The target is a phospholipase D-like domain-containing protein from Gammaproteobacteria.

Target sequence: MHDLNKLRLGKSPNEVSNIETRQEVYDAVLEITKQSSKKIAIISKDLEPLIYNQSDFLEALKNIALNGRRTQIRILVSDVEAIRNADHRLLDLSSKLPSFIELRKISPEYKNFNKAMLIADEIGYLYRGNANRYEGKINFNSPRECKNLLDKFDEMWETALIDKNLRRIHI

Starting minibinder sequence: MATPEERIDRVLELAEERGYSVEDVFLVLWEAEDGDSEYSITINEDESDEELLERALERLREVREERERNQ

Modelled complex:
Amino acid sequence: MHDLNKLRLGKSPNEVSNIETRQEVYDAVLEITKQSSKKIAIISKDLEPLIYNQSDFLEALKNIALNGRRTQIRILVSDVEAIRNADHRLLDLSSKLPSFIELRKISPEYKNFNKAMLIADEIGYLYRGNANRYEGKINFNSPRECKNLLDKFDEMWETALIDKNLRRIHI
Amino acid sequence: MATPEERIDRVLELAEERGYSVEDVFLVLWEAEDGDSEYSITINEDESDEELLERALERLREVREERERNQ
């Protein structure tokens, strides 16, 4: 059930697998991202450094961007201060790769939204119903559920704020 | 001596001056700390910024051609 090596984005059966620990979340995030070729959508309030500020994950994102300008990595956050205080490397990466990676701050109208997720190629997902906990679900082949998640993501994305504090000034 | 980050920034400036995609060049020069990038090139301390840019552009072309052949 938790043998991620056997899951294939878009080719495995449409089956939900449960995850419970930080390590399981990270392993799943890394594996689904490594299998992604075009699109990643992430909601994470403080961009969880133990998951998203890890070298292997950042390299997996870079590898997607190498496929060219058809790639799109969209990230919704809310705790901008925590992200800056962590010196989160995704801030630097997004400033260097603005055509591929975009961060936006969740609008205050969604202040009660307390979920975390990653959606890969509109096909597979990792979903945690409480952003403060690691328990969640993964499915490497559920275009229908990804559409439902992305409908909400896109709604939040269109109202999200472009925050100057999410940009790093280099030189 | 310039840090790796400062060296990369200078090469990116050169790429922009020459009309190349800065983002594309960054993709093959940058490597996460402790990362194991299959596609990044190794920065040699003895090479000039021009030489590094030329190697980066060649690497980018190689990666993109390989991926298009495999589609």
């Amino acid at each position: 059930m938790h043998d991620l090596n056997k899951l294939r984005l878009g080719k495995s059966p449409n089956e939900v697998s449960n995850i419970e620990t930080r390590q399981e979340v990270y392993d799943a995030v890394l594996e689904i991202t490594k299998q992604s070729s075009k699109k990643i959508a992430i909601i994470s309030k403080d961009l969880e450094p133990l998951i998203y500020n890890q070298s292997d994950f950042l390299e997996a994102l870079k590898n997607i961007a190498l496929n060219g300008r058809r790639t799109q990595i969209r990230i919704l956050v809310s705790d901008v201060e925590a992200i800056r205080n962590a010196d989160h490397r995704l801030l630097d990466l997004s400033s260097k790769l603005p055509s591929f990676i975009e961060l936006r701050k969740i609008s205050p109208e969604y202040k009660n939204f307390n979920k975390a997720m990653l959606i890969a190629d509109e096909i597979g997902y990792l979903y945690r119903g409480n952003a403060n906990r690691y328990e969640g679900k993964i499915n490497f082949n559920s275009p229908r559920e990804c559409k439902n998640l992305l409908d909400k993501f896109d709604e939040m994305w269109e109202t999200a704020l472009i925050d100057k504090n999410l940009r790093r000034i280099h030189i | 001596m310039a840090t790796p980050e400062e060296r990369i920034d200078r090469v990116l400036e050169l790429a922009e001056e020459r009309g190349y995609s800065v983002e594309d060049v960054f993709l093959v020069l940058w490597e996460a700390e402790d990362g194991d990038s299959e596609y990044s090139i190794t920065i040699n301390e003895d090479e000039s910024d021009e030489e590094l840019l030329e190697r980066a552009l060649e690497r980018l072309r190689e990666v993109r051609e390989e991926r298009e052949r495999n589609q």

All structures and binding effects here are computed rather than measured, so read each as a prediction.

## Design 1: E23D

The starting binder is the first baseline. Its Glu23, in helix 2, lies against target Leu97, Pro98, Ser99 and Phe100 and hydrogen-bonds to Ser99's side chain and backbone. Does E23D gain or lose predicted affinity?

It loses predicted affinity, and no reliable bound pose emerges. Aspartate keeps the charge but is shorter, so reach probably matters here.

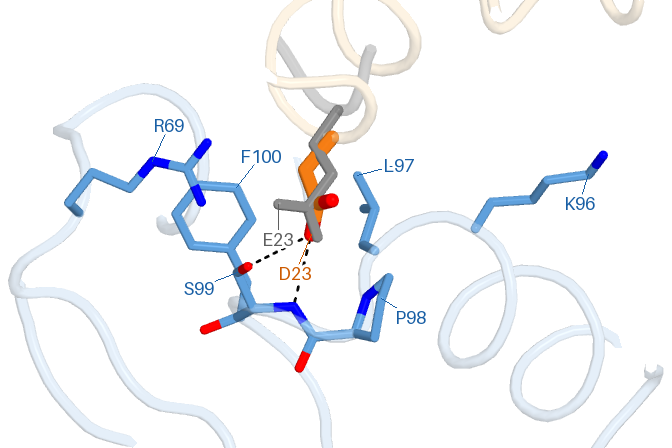
E23D beside target Arg69 and Lys96 through Phe100, with the old side chain gray, the new one orange and target residues blue. These views use one predicted model apiece and draw its polar contacts as dashes; the text goes by what most predictions agree on, which may be fewer bonds.

## Design 2: R64M

Binder Arg64, in helix 3, only grazes target Leu66. Is the binder predicted to bind better with R64M?

No, worse, and it cannot be placed confidently on the target. Methionine removes a positive charge, but so faint a contact does not explain the loss.

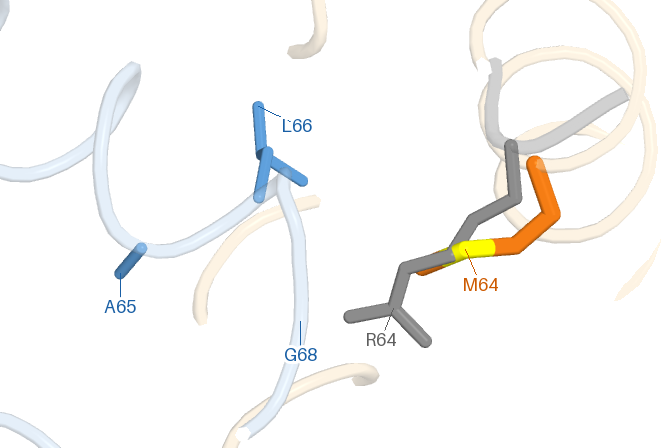
R64M laid onto the baseline pose, with target Ala65, Leu66 and Gly68.

## Design 3: F26Q

Binder Phe26, in helix 2, rests on target Leu93, Lys96 and Leu97. After F26Q, does the modeled binder attach better than before?

No, it is predicted to attach less well. Gln26 merely brushes Lys96, and binder Asp9 loses its salt bridge to that lysine. Binder Trp30 shifts from target Leu58 toward Lys96 and Leu97. A polar amide seems a poor substitute for an aromatic ring on this leucine-rich patch.

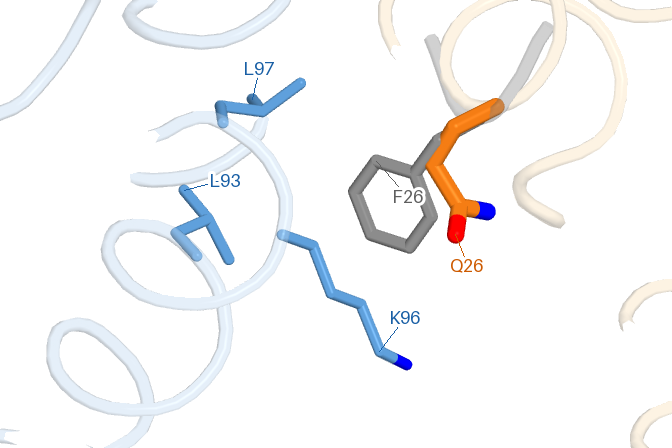
F26Q with target Leu93, Lys96 and Leu97.

## Design 4: W30K

Trp30, in the binder's loop after helix 2, contacts target Leu58, Lys62 and Leu93, and its backbone hydrogen-bonds to Lys62. Might W30K be expected to bind more poorly?

Yes, much poorer binding is expected, with no dependable pose. The likely cost is trading a broad nonpolar ring for a positive charge beside target Lys62.

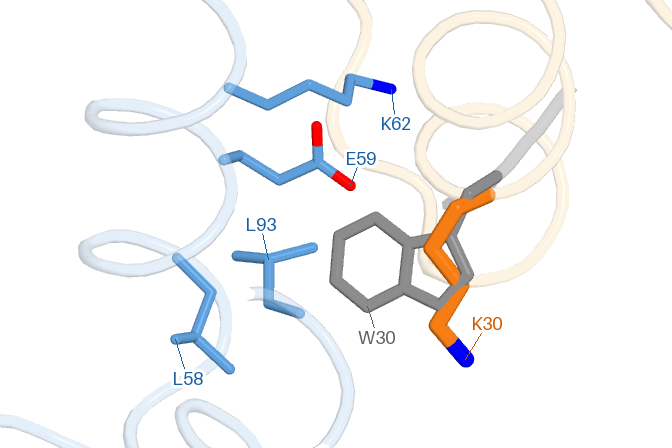
W30K laid onto the baseline pose, with target Leu58, Glu59, Lys62 and Leu93.

## Design 5: Y39D

Binder loop residue Tyr39 leans on target Asn63 and Leu66. Suppose Y39D is swapped in. Would that be an upgrade for predicted binding?

Yes, a predicted upgrade, and Y39D enters the baseline. Asp39 keeps only the Leu66 contact. Binder Leu27 now reaches target Phe100 and binder Arg67 settles against target Asn67, although Arg67 loses a hydrogen bond to Asn63 and binder Trp30 leaves target Leu58. The benefit may come from this resettling more than from the aspartate's own contact.

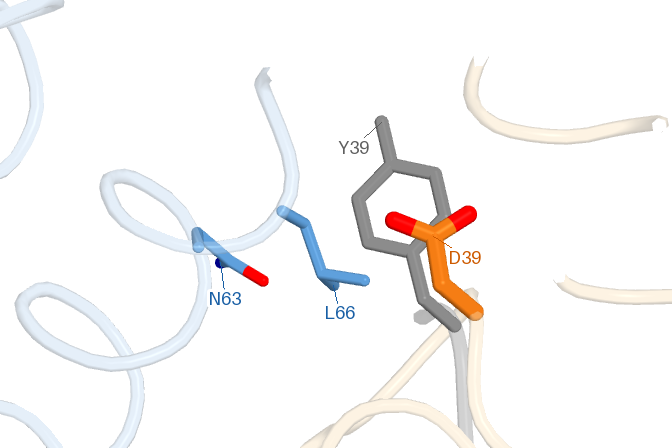
Y39D with target Asn63 and Leu66.

## Design 6: S21D

Binder Ser21, in the loop before helix 2, makes no lasting target contact. Suppose S21D were present. Would this be a poorer binder in the prediction?

No, it is predicted to be a better one, so the baseline becomes S21D/Y39D. Asp21 forms a salt bridge with target Arg69, as binder Glu23 and Asp24 now do too. The added carboxylate apparently completes an acidic cluster that holds this positive side chain.

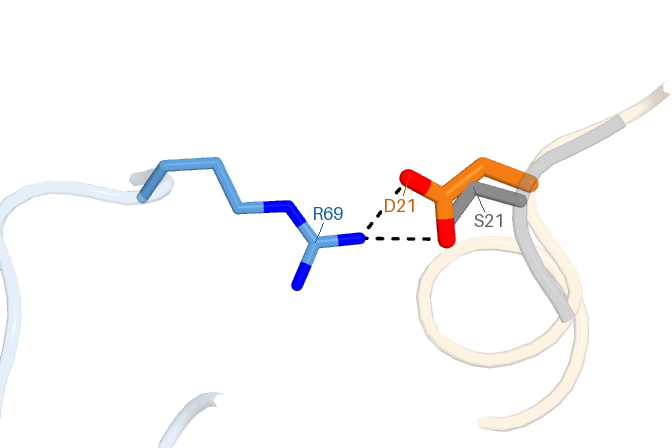
S21D with target Arg69.

## Design 7: E31G/E33G

In the binder's loop, Glu31 skims target Glu59, while Glu33 skims target Ser55 and Arg89. Does E31G/E33G gain or lose modeled affinity?

Neither; predicted affinity is about unchanged, and the baseline stays. Gly31 still skims Glu59, Gly33 has no steady contact, and the backbone of binder Ala32 gains a hydrogen bond to Ser55. These glutamate side chains seem to contribute little.

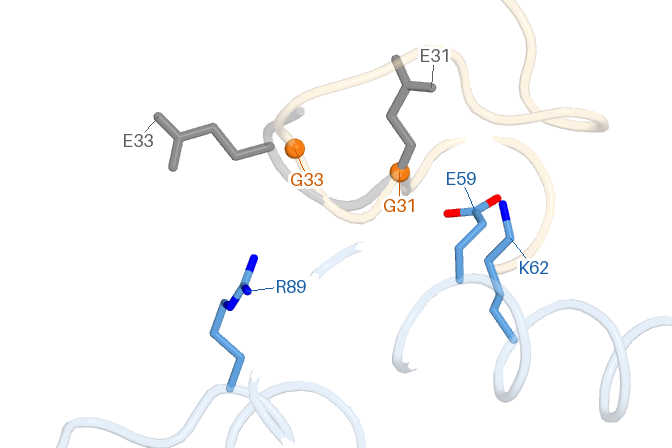
E31G/E33G with target Glu59, Lys62 and Arg89.

## Design 8: D34V

In the baseline, binder loop residue Asp34 hydrogen-bonds to target Ser55. Is binding predicted to be better with D34V?

No, far worse. Val34 and binder Trp30 both meet target Leu58, but the Ser55 bond disappears. Binder Leu27 also loses its backbone hydrogen bond to target Lys62, and binder Ala32 its packing against target Glu59. The new hydrophobic contact may pull the loop out of a more favorable position.

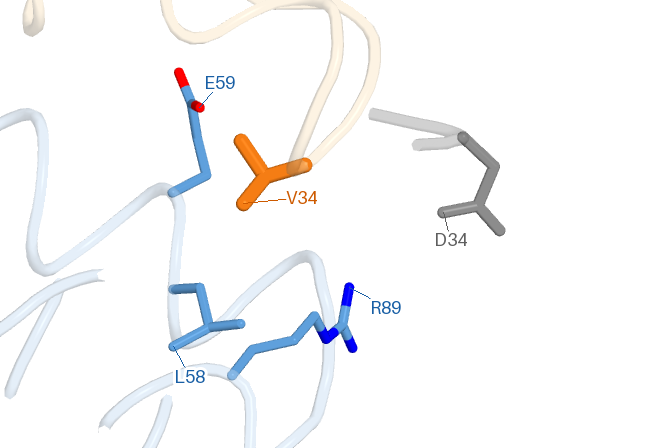
D34V with target Leu58, Glu59 and Arg89, the old binder laid onto the new pose.

## Design 9: E23N/A32R

Binder Glu23 pairs with target Arg69, hydrogen-bonds to Ser99 and lies along Leu97 through Phe100. Binder Ala32, in the loop, sits against target Ser55 and Glu59, with a backbone hydrogen bond to Glu59. Might E23N/A32R be expected to bind more poorly?

Yes, far poorer binding is expected. Asn23 retains the packing and the bond to Ser99's backbone, but loses the salt bridge and the bond to Ser99's side chain. Arg32 forms salt bridges with target Asp56 and Glu59 while losing its backbone bond. The new charge pairs apparently cannot offset the losses, though neither mutation can be blamed separately.

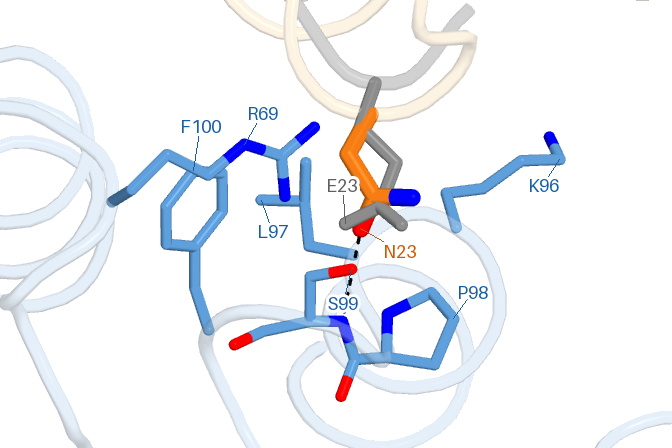
E23N with target Arg69 and Lys96 through Phe100.

## Design 10: L27S/R67K

Binder Leu27, in helix 2, nestles among target Ala65, Leu66, Leu97 and Phe100, its backbone bonded to Lys62. Binder Arg67, in helix 3, touches target Leu66 and hydrogen-bonds to Asn67 and the Asn63 backbone. Would swapping in L27S/R67K be an upgrade for predicted binding?

No, it is a large predicted downgrade, leaving the bound pose uncertain. Serine is probably too small and polar for the hydrophobic patch, and lysine may not reproduce arginine's hydrogen bonds. Either mutation, or both, could be responsible.

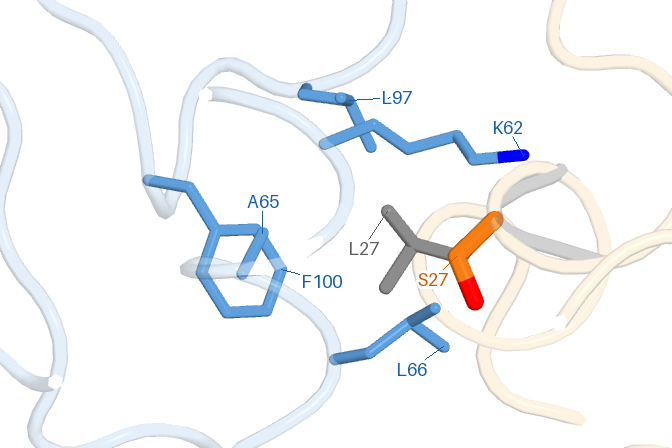
L27S laid onto the baseline pose, with target Lys62, Ala65, Leu66, Leu97 and Phe100.

## Design 11: L27A/R64F

Binder Leu27 covers target Ala65, Leu66, Leu97 and Phe100, whereas binder Arg64 just brushes target Leu66 and Gly68. Suppose L27A/R64F were present. Would the modeled binder become poorer?

Yes, much poorer in the prediction. Ala27 keeps the backbone bond to target Lys62 but packs only against Lys62 and Leu66, and Phe64 hardly reaches Leu66. Binder Glu23 also loses its salt bridge to target Arg69. Both designs that shrink Leu27 fare badly, suggesting that its bulk matters, but neither isolates it, and replacing Arg64 alone is harmful in design 2.

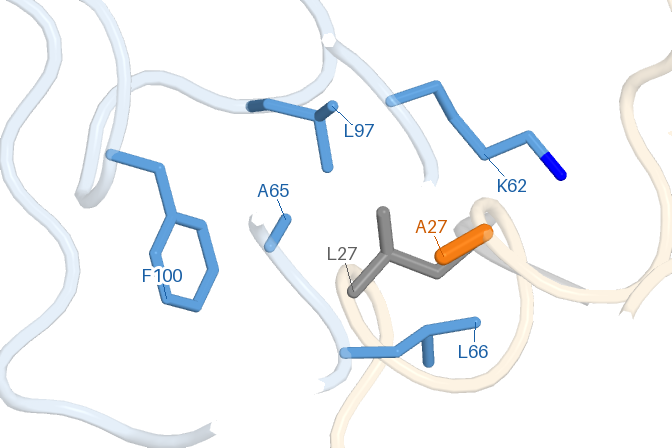
L27A with target Lys62, Ala65, Leu66, Leu97 and Phe100.

## Design 12: E54R

Binder Glu54, in helix 3, has no steady target contact. Does E54R gain or lose predicted affinity?

Neither; computed affinity is about the same, and the mutation is not kept. Arg54 also stays off the target, which may be why the charge reversal is tolerated, even though binder Glu23 loses its salt bridge to target Arg69.

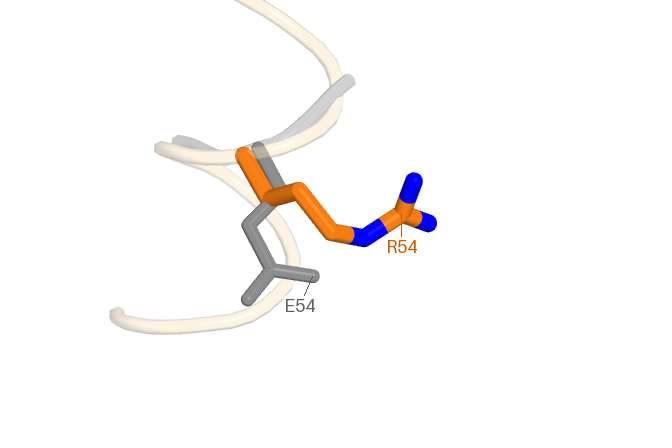
E54R, with no target residue close enough to draw.

## Design 13: R18E

Binder Arg18, in helix 1, makes no persistent contact with the target. Is the binder expected to bind better with R18E?

No, about the same, and the baseline is unchanged. Glu18 finds no target partner either. Compared with S21D, this suggests that extra negative charge is not enough by itself and that placement matters.

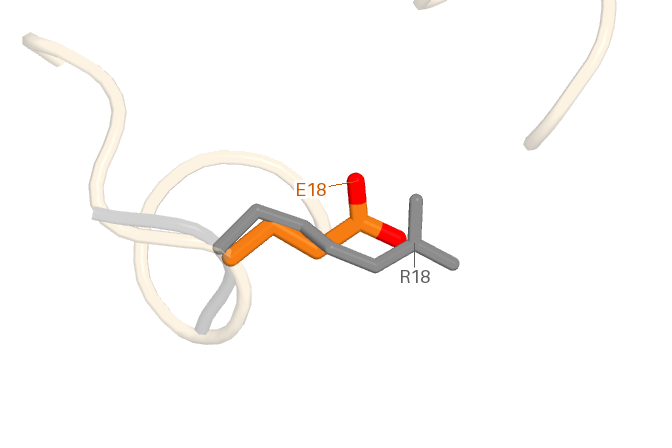
R18E, with no target residue near enough to show.

## Design 14: I41V/E54R

Neither Ile41 in the binder's loop nor Glu54 in its helix 3 steadily touches the target. After I41V/E54R, does the modeled binder attach better than before?

Yes, it is predicted to attach better, and the baseline becomes S21D/Y39D/I41V/E54R. Neither new residue engages the target, so contacts do not explain the gain. Since E54R alone changes little, the benefit presumably comes from Val41 or from the combination.

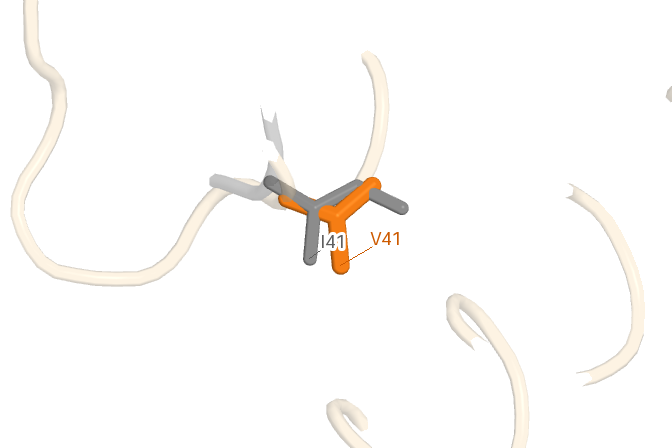
I41V, with no target residue close enough to draw.

## Design 15: E33L

Binder loop residue Glu33 lightly touches target Ser55. Might E33L be expected to bind more poorly?

Yes, much poorer binding is expected. Leu33 presses against target Arg89, while neighboring binder Ala32 loses its packing against Ser55 and its backbone bond to target Glu59. Glycine is tolerated here in design 7, so the trouble is more likely leucine displacing the loop than the loss of charge.

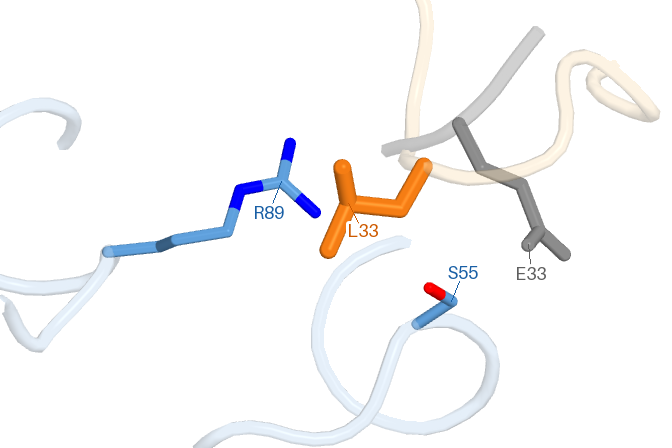
E33L with target Ser55 and Arg89.

## Design 16: L12V/E31Q

Binder Leu12, in helix 1, grazes target Lys96, and binder loop residue Glu31 grazes target Glu59. Suppose L12V/E31Q is swapped in. Would predicted binding get an upgrade?

No, the prediction is more of a wash, and neither mutation is kept. Val12 has no steady contact, and Gln31 only brushes target Glu59 and Lys62. Both positions seem peripheral enough to accept conservative changes.

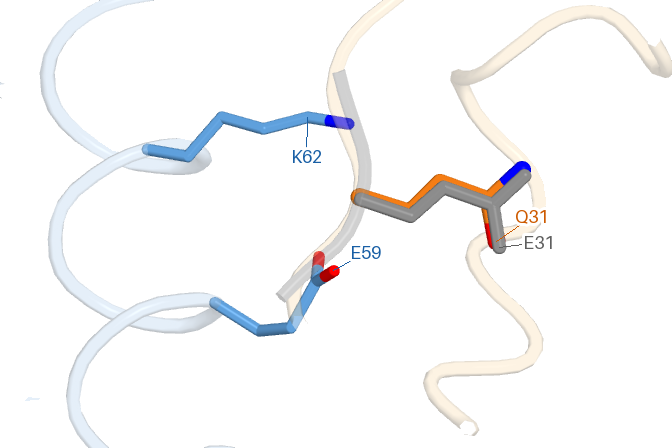
E31Q with target Glu59 and Lys62.

## Design 17: A32N

Binder Ala32 fits against target Ser55 and Glu59, and its backbone hydrogen-bonds to target Glu59 and Arg89. Suppose A32N were present. Would this become a poorer binder in the model?

Yes, it is predicted to be poorer, so the baseline stands. Asn32 touches Ser55 and hydrogen-bonds to its backbone and to Glu59, but the bonds from the binder's own backbone at this position vanish. A small side chain probably lets the loop approach closely, consistent with Arg32 also losing the backbone bond to Glu59.

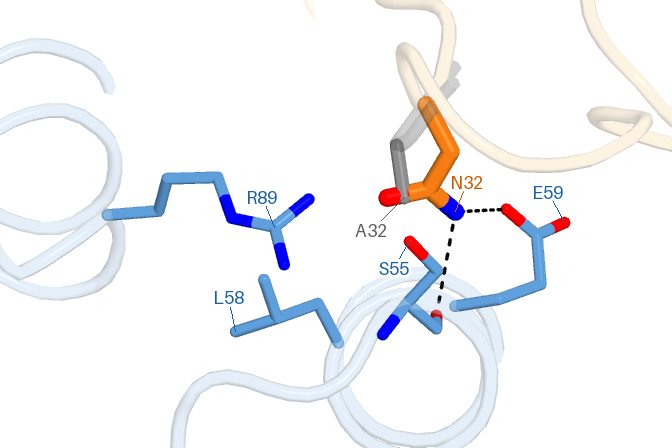
A32N with target Ser55, Leu58, Glu59 and Arg89.

## What the predictions favor

The best design is design 14, carrying S21D/Y39D/I41V/E54R, and it is predicted to bind far better than the start, with a confidently modeled interface.

Final sequence: MATPEERIDRVLELAEERGYDVEDVFLVLWEAEDGDSEDSVTINEDESDEELLRRALERLREVREERERNQ

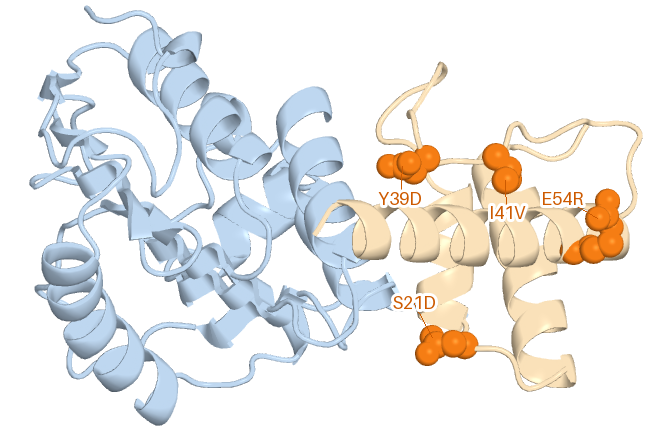
The final complex, with the target pale blue, the binder pale orange and side chains that differ from the start as orange spheres.

The predictions favor large hydrophobic side chains at the center of the interface. Binder Phe26 and Trp30 cover target Lys62, Leu93, Lys96 and Leu97, while binder Leu27, changed only in double mutants, covers target Ala65, Leu66, Leu97 and Phe100.

Around that center, they favor well-placed polar groups. Binder Asp21, Glu23 and Asp24 surround target Arg69, with Glu23 long enough to bond to target Ser99 as well. Binder Asp9 pairs with target Lys96, binder Ser37 and Ser40 bond to target Lys62, and binder Arg67 bonds to target Asn63 and Asn67, though none of these last positions is tested alone. The binder's loop does best with a small Ala32, with Asp39 rather than tyrosine, and with Val41 when accompanied by Arg54 in helix 3.

The changes to avoid in the binder are shortening Glu23, putting polar side chains in the hydrophobic center, enlarging Ala32, and placing branched hydrophobic residues at 33 or 34. Nonpolar replacements for Arg64 also deserve caution, despite its faint contact. Against this target, a new side-chain contact is predicted to be a poor trade when it costs the binder its existing backbone hydrogen bonds.